# Fitting an antibody Fv to an Acetobacteraceae helix-turn-helix protein

This site asks a binder to cover small hydrophobic patches while accommodating the arginine, lysine and carboxylates around them, groups that are costly to pull out of water without a partner. The target is a helix-turn-helix domain-containing protein from Acetobacteraceae, and the binder is an antibody Fv. All structures here are models, and every effect on binding is an estimate that no experiment has tested.

Target sequence: MMLIPTPADIECAAARQGQSIGDVCKRAGVARSTFQRWKSGETSPTISVLTKLVKALGENNETPDPNSEAA

Starting Fv: VH: QVQLVQSGPEVKKPGASVKVSCKASGYTLTHYDISWVRQAPGQGLEWLGWIDPLNGETNYAQKFQGRVTMTTDTSTSTASMELRSLRSDDTAVYYCARTFSIPLSGGPGRMNGGSDPWGQGTLVTVSS VL: DIQMTQSPVSLSASVGDRVTITCRASQSVSNLLNWYQQKPGRAPKLLIYYASILKTGGPSRFSGRGSETEFSLTISSLQPEDFATYYCQQIFSTPWTFGQGTKLEIK

Predicted complex (target, then binder):
Amino acid sequence: MMLIPTPADIECAAARQGQSIGDVCKRAGVARSTFQRWKSGETSPTISVLTKLVKALGENNETPDPNSEAA
Amino acid sequence: QVQLVQSGPEVKKPGASVKVSCKASGYTLTHYDISWVRQAPGQGLEWLGWIDPLNGETNYAQKFQGRVTMTTDTSTSTASMELRSLRSDDTAVYYCARTFSIPLSGGPGRMNGGSDPWGQGTLVTVSS
Amino acid sequence: DIQMTQSPVSLSASVGDRVTITCRASQSVSNLLNWYQQKPGRAPKLLIYYASILKTGGPSRFSGRGSETEFSLTISSLQPEDFATYYCQQIFSTPWTFGQGTKLEIK
């Protein structure tokens, strides 16, 4: 059974958080083209690339409201 | 700043039920799972289950099947866990924890990326 | 259920020591293993996930390694603030069971 997420799984995880894959890549410090080559099947991801993407998704602190503390 | 703030301590008699609440702030509740974990005094950590606030899906440890119900209310950003038919060995600190998960399209359901942050814990004492 | 066995159960060490804590699974869990730190009276805190990924903001002296059934957490140079109990947790299949913990005391 596959233990590493697919590019589609990463995209679905991003969508769950209201993020595009471009946003996740930017936050992760992973070039969009690196992800696209993995998605197309031209390459397999390095552990470094997977780690960065997983960290960006798992540690996304998405508090965009500047007034959240003022309530 | 992501926070989970839990309801206050509870004292219950055997046979009663308890409901512990967990209010999330600093993130959108439906973007992550919520796990519940307990710790009896002087003991280790025991996982009770998770809930997906987006669709209400749950997964309970078999030990707690039939006695536990986990729910969420997205309008108040609150997760709750109810444990019924309490026994003295249910005495523990109960934690909620935000759990990152990646649903796997071809695999065994979800890839858990860890639980962070955790609530401060809620002591439930069952005295007999 | 997958049983997670930690060793040692407790240990004393001095500031500056290199410390290694191990965690063994009763069956393969791939790389799906977390490490948590818990200080007395406080909630657990995620240190490492997927066996080797250090959580952002975690001290670089912490590292994780291993796969399948054998895992370790290493602290390269022990600091006073590392005095805590450490738990592994497998996340391969539910219930996502924890090890029994390793209590690290500063000598």

HC and LC mark the binder's heavy and light chains, each numbered sequentially rather than by an antibody scheme.

At the start, HC CDR1 and CDR2 surround target R16 and Q17, while HC CDR3 lies against target P5, D9, A13, L57 and G58. The LC meets target L3 and the helix from T51 to E59. Each step builds on the best design so far.

## The CDR1 loops and their neighbors

The first step pairs HC Y32D in CDR1 with LC Y49E in the framework, and predicted affinity falls sharply. HC Y32 hydrogen-bonds to target Q17 and the backbone of L57 and N60, while LC Y49 rests on target K55 and bonds to E59. The variant cannot be placed reliably, so its contacts are unknown. Losing aromatic surface and putting an acid near target E59 are plausible causes. The pair is dropped.

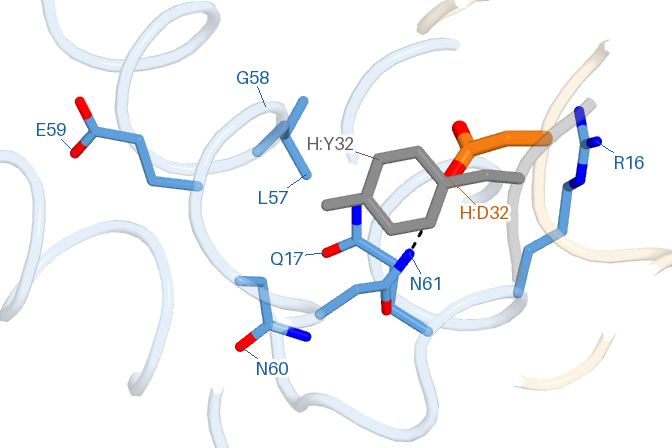
HC Y32D near target Q17, L57 and N60, with the old side chain gray, the new one orange and target residues blue. Throughout, dashed lines are the polar contacts of just the one model drawn; the discussion ignores those that don't recur across predictions.

LC L32P, in CDR1, leaves the ranking essentially unchanged. Leucine only grazes target L3, and proline makes no lasting contact. Elsewhere, target K55 trades packing with LC Y49 for a hydrogen bond with LC T56, and some HC contacts lapse. Leucine stays.

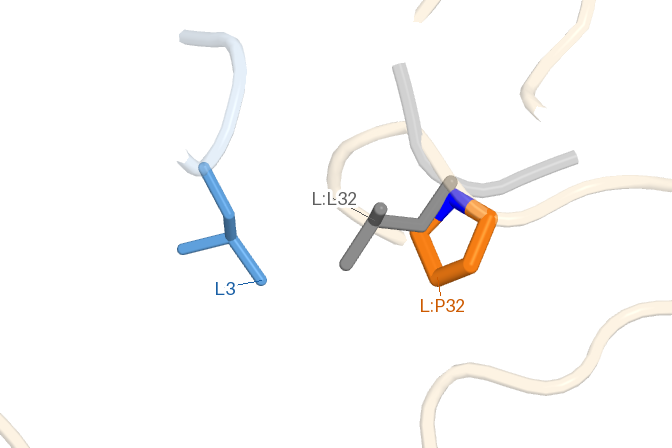
LC L32P beside target L3.

With HC G26N, in CDR1, the predicted effect is neutral. Glycine brushes target E62 and T63, and asparagine merely brushes E62, so the added amide apparently finds no useful partner. It is not kept.

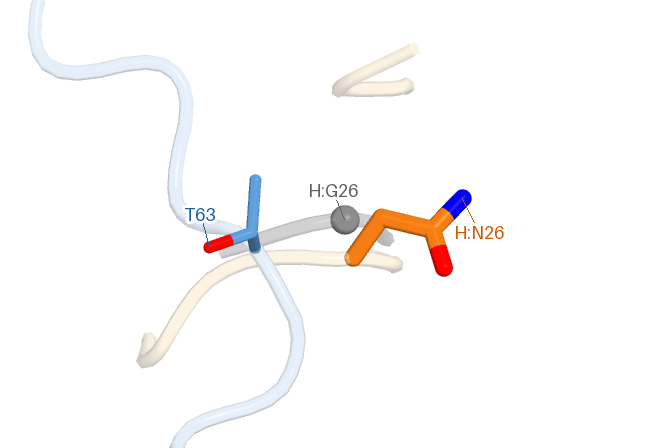
HC G26N beside target T63.

Combining HC H31Y/F100Y with LC Y49V gives about the same rank. HC Y31 gives up histidine's contacts with target E62, and LC V49 cannot hydrogen-bond to target E59. In CDR3, HC Y100 adds target V54 to its packing against L57 and G58. The pose shifts, and HC D33 loses its salt bridge to target R16. Gains and losses may cancel, and the starting design remains the best so far.

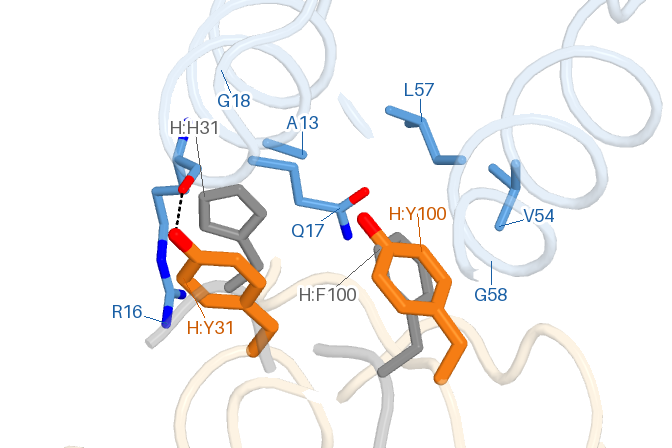
HC H31Y/F100Y among target R16, Q17, V54, L57 and G58.

## HC CDR3 and the target's first helix

HC G106D makes no appreciable difference to predicted binding. Glycine has no stable contact and aspartate only skims target T6, so the new charge probably stays in water. Glycine is retained.

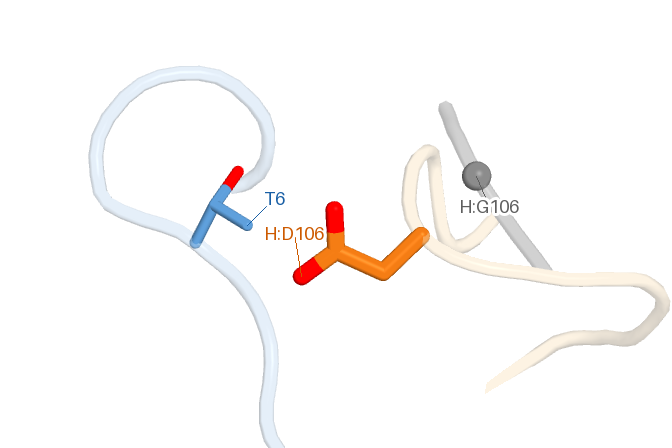
HC G106D beside target T6.

HC I102L is predicted to improve binding. Leucine covers the same target residues as isoleucine: P5, D9 and A13. The differences appear elsewhere, as HC R98 and LC N31 gain hydrogen bonds to the target backbone at N60 and L3, respectively, and HC Y32 settles against target G58, though HC H31 loses some contact with target R16. Moving the side-chain branch outward may let the Fv seat better. The replacement is carried forward.

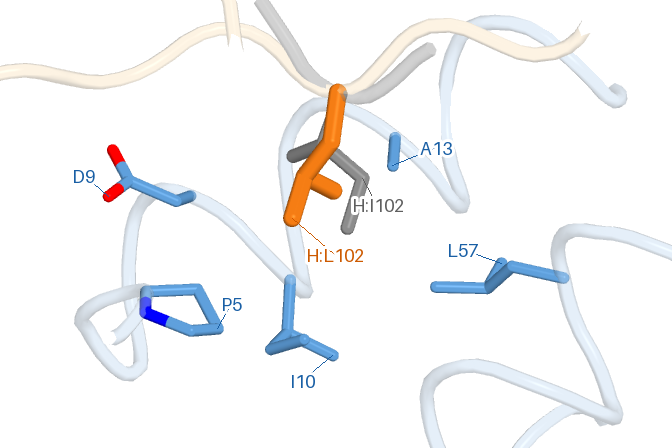
HC I102L among target P5, D9, I10, A13 and L57.

The next step, HC L54R/G106S/G114F, ranks higher than the best design so far. None of the old residues holds a steady contact. Now HC R54 in CDR2 lies against target R16, HC S106 grazes target I4, and HC F114 covers target G58. Arginines can stack despite their like charges, and a helical glycine leaves a flat spot suited to a ring. The credit cannot be divided, and all three are kept.

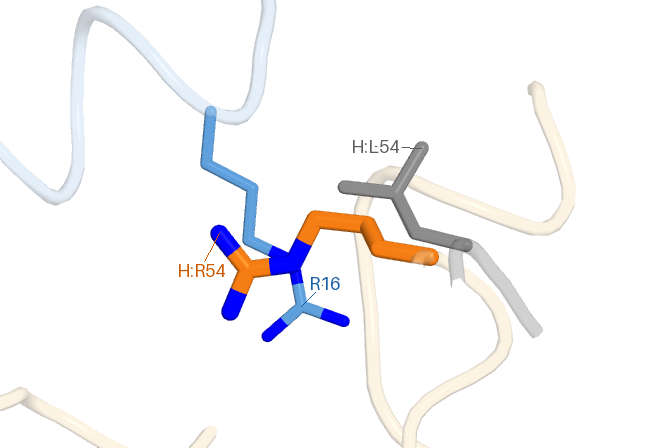
HC L54R beside target R16.

## Around target R16 and the N-terminus

With HC H31R, the Fv is predicted to bind more weakly. Arginine preserves the backbone hydrogen bond to target R16 and the packing against Q17, but loses histidine's packing and hydrogen bond with target E62. Opposite charge alone does not secure a salt bridge, and the compact ring probably fits this pose better. HC Y31 also loses that contact in the earlier step, where the other replacements may compensate. Histidine stays.

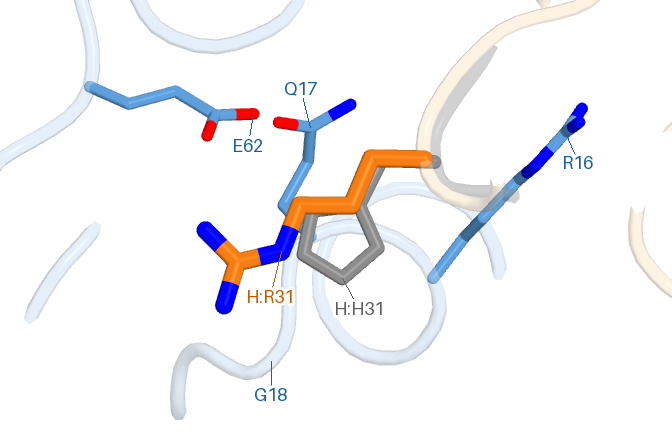
HC H31R among target R16, Q17, G18 and E62.

Predicted affinity holds steady with HC P103A, in CDR3. Proline rests against target C12, whereas alanine hardly reaches target D9. Neither that packing nor the ring's rigidity seems essential, but alanine offers no gain and is not adopted.

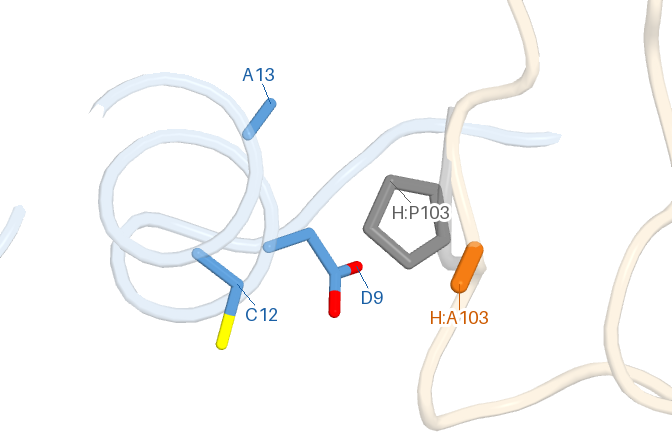
HC P103A near target D9, C12 and A13.

LC N31L, in CDR1, ranks level with the best design so far. Both side chains lie against target M2, and extra hydrophobicity appears to buy nothing at this edge. Asparagine remains.

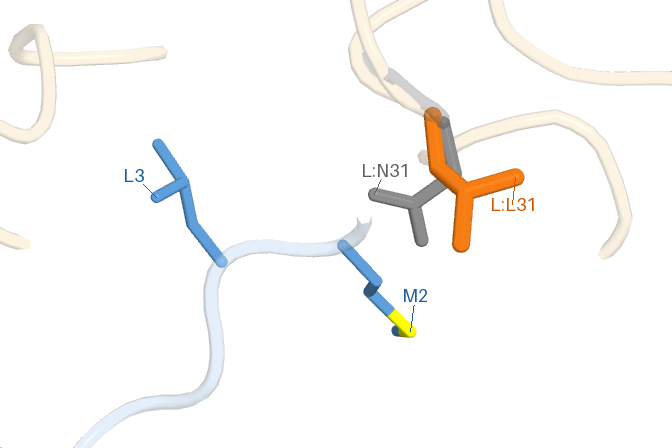
LC N31L beside target M2 and L3.

For HC R54G/F100L with LC N31I, the predicted effect is strongly negative. Glycine abandons the packing against target R16, HC L100 still meets target L57 and G58 with a smaller side chain, and LC I31 scarcely reaches target M2. HC Y32 also loses its hold on target G58 and the N60 backbone. Thinner packing in several places is a likely cause, though no single replacement can be blamed. The set is discarded.

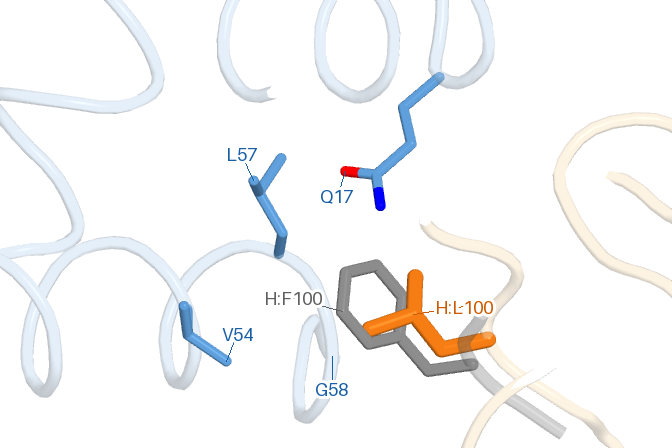
HC F100L among target Q17, V54, L57 and G58.

HC D52G, in CDR2, is predicted to impair binding. The salt bridge to target R16 disappears, as do the hydrogen bonds to that arginine from the backbone of HC T30, H31 and Y32. New packing by HC P103 and L104 does not make up for this. The aspartate probably both offsets the arginine's charge and positions it against CDR1, and it stays.

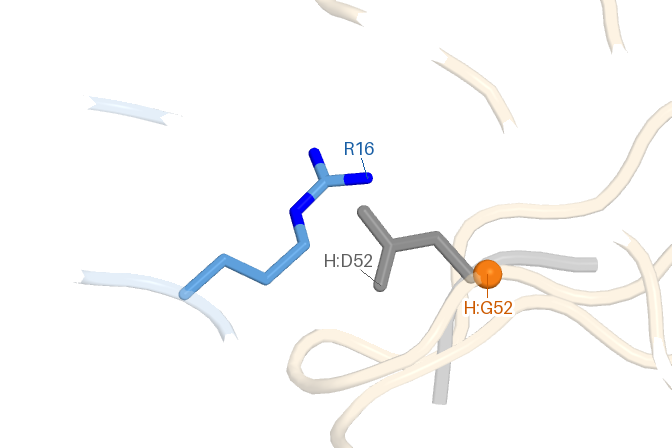
HC D52G beside target R16.

## The acidic patches at target D9, E59 and E62

Predicted affinity rises with HC S105E/N112L, both in CDR3. Glutamate gives up serine's side-chain hydrogen bond to target D9 but keeps the backbone one, and it packs against and bonds to target T6, at the price of a like charge near D9. HC L112 reaches target V54, where asparagine makes no steady contact, while LC Y50 lets go of that valine. Either the new polar contact or the hydrophobic one could drive the gain. Both replacements are carried forward.

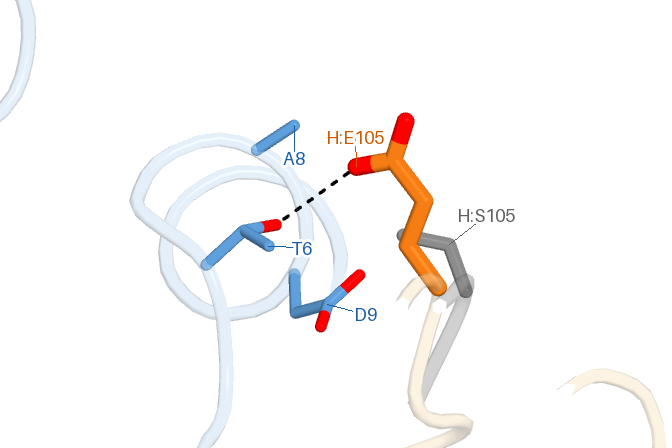
HC S105E near target T6, A8 and D9.

HC H31T together with LC T56E, in CDR2, ranks lower. LC E56 forms a salt bridge with target K55 but loses threonine's side-chain bond to target E59. Meanwhile, target E62 loses its contacts with HC position 31 and with HC Y27 and T28. Its release echoes HC H31R and may explain the decline, although the LC replacement could contribute. Neither is kept.

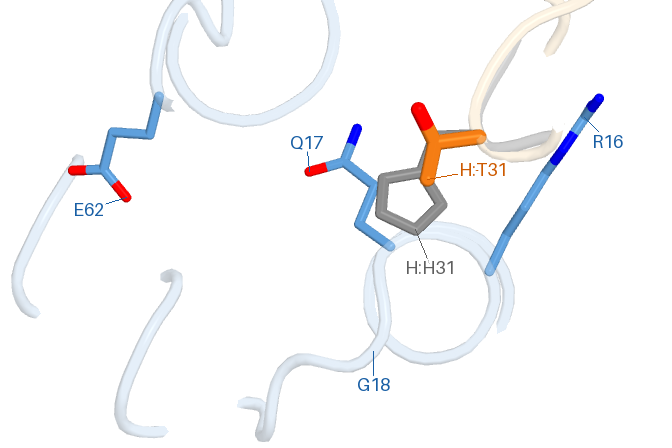
HC H31T among target R16, Q17, G18 and E62.

The predicted effect of HC T28K/F100Y is negative. In CDR1, lysine keeps the backbone hydrogen bond to target E62 but loses the one from threonine's hydroxyl, with no salt bridge in return. HC Y100 covers target L57 and G58 as phenylalanine does, while HC Y32 slips off G58. Either replacement could be responsible, and both are dropped.

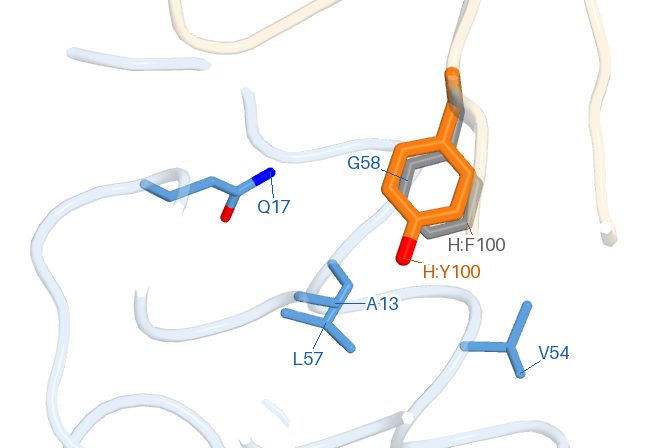
HC F100Y among target A13, Q17, V54, L57 and G58.

## The whole interface

The best design overall carries HC L54R/I102L/S105E/G106S/N112L/G114F with an unchanged LC. It ranks far higher than the start, and its interface is modeled with confidence.

Final Fv: VH: QVQLVQSGPEVKKPGASVKVSCKASGYTLTHYDISWVRQAPGQGLEWLGWIDPRNGETNYAQKFQGRVTMTTDTSTSTASMELRSLRSDDTAVYYCARTFSLPLESGPGRMLGFSDPWGQGTLVTVSS VL: DIQMTQSPVSLSASVGDRVTITCRASQSVSNLLNWYQQKPGRAPKLLIYYASILKTGGPSRFSGRGSETEFSLTISSLQPEDFATYYCQQIFSTPWTFGQGTKLEIK

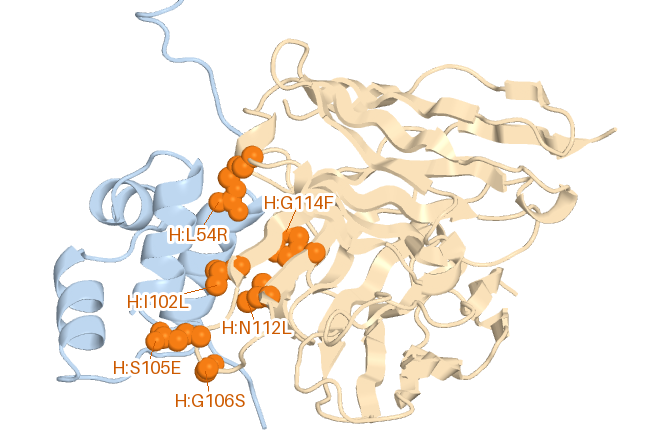
The final complex, with the target pale blue, the binder pale orange and side chains that differ from the start as orange spheres.

The predictions favor a polar cradle for target R16, built from an acid at HC 52 and the HC CDR1 backbone, with HC D33 alongside. They favor histidine at HC 31 and, less certainly, threonine at HC 28 as partners for target E62. The tyrosines at HC 32 and LC 49 combine packing with hydrogen bonds and look worth keeping, though valine at LC 49 is tolerated in one combination.

In HC CDR3, the clearest preference is leucine over isoleucine at 102, against target D9 and A13. Hydrophobic cover of target V54, L57 and G58 by HC L112, F100 and F114 is supported only by grouped replacements, as are HC R54, E105 and S106. HC 26 and 103 and LC 31 and 32 show little response to the single replacements tried.

The predictions argue against removing the acid at HC 52, turning both of those tyrosines into acids, or trimming several packing side chains at once. They also discourage trading an established hydrogen bond for a longer side chain simply because its charge complements the target.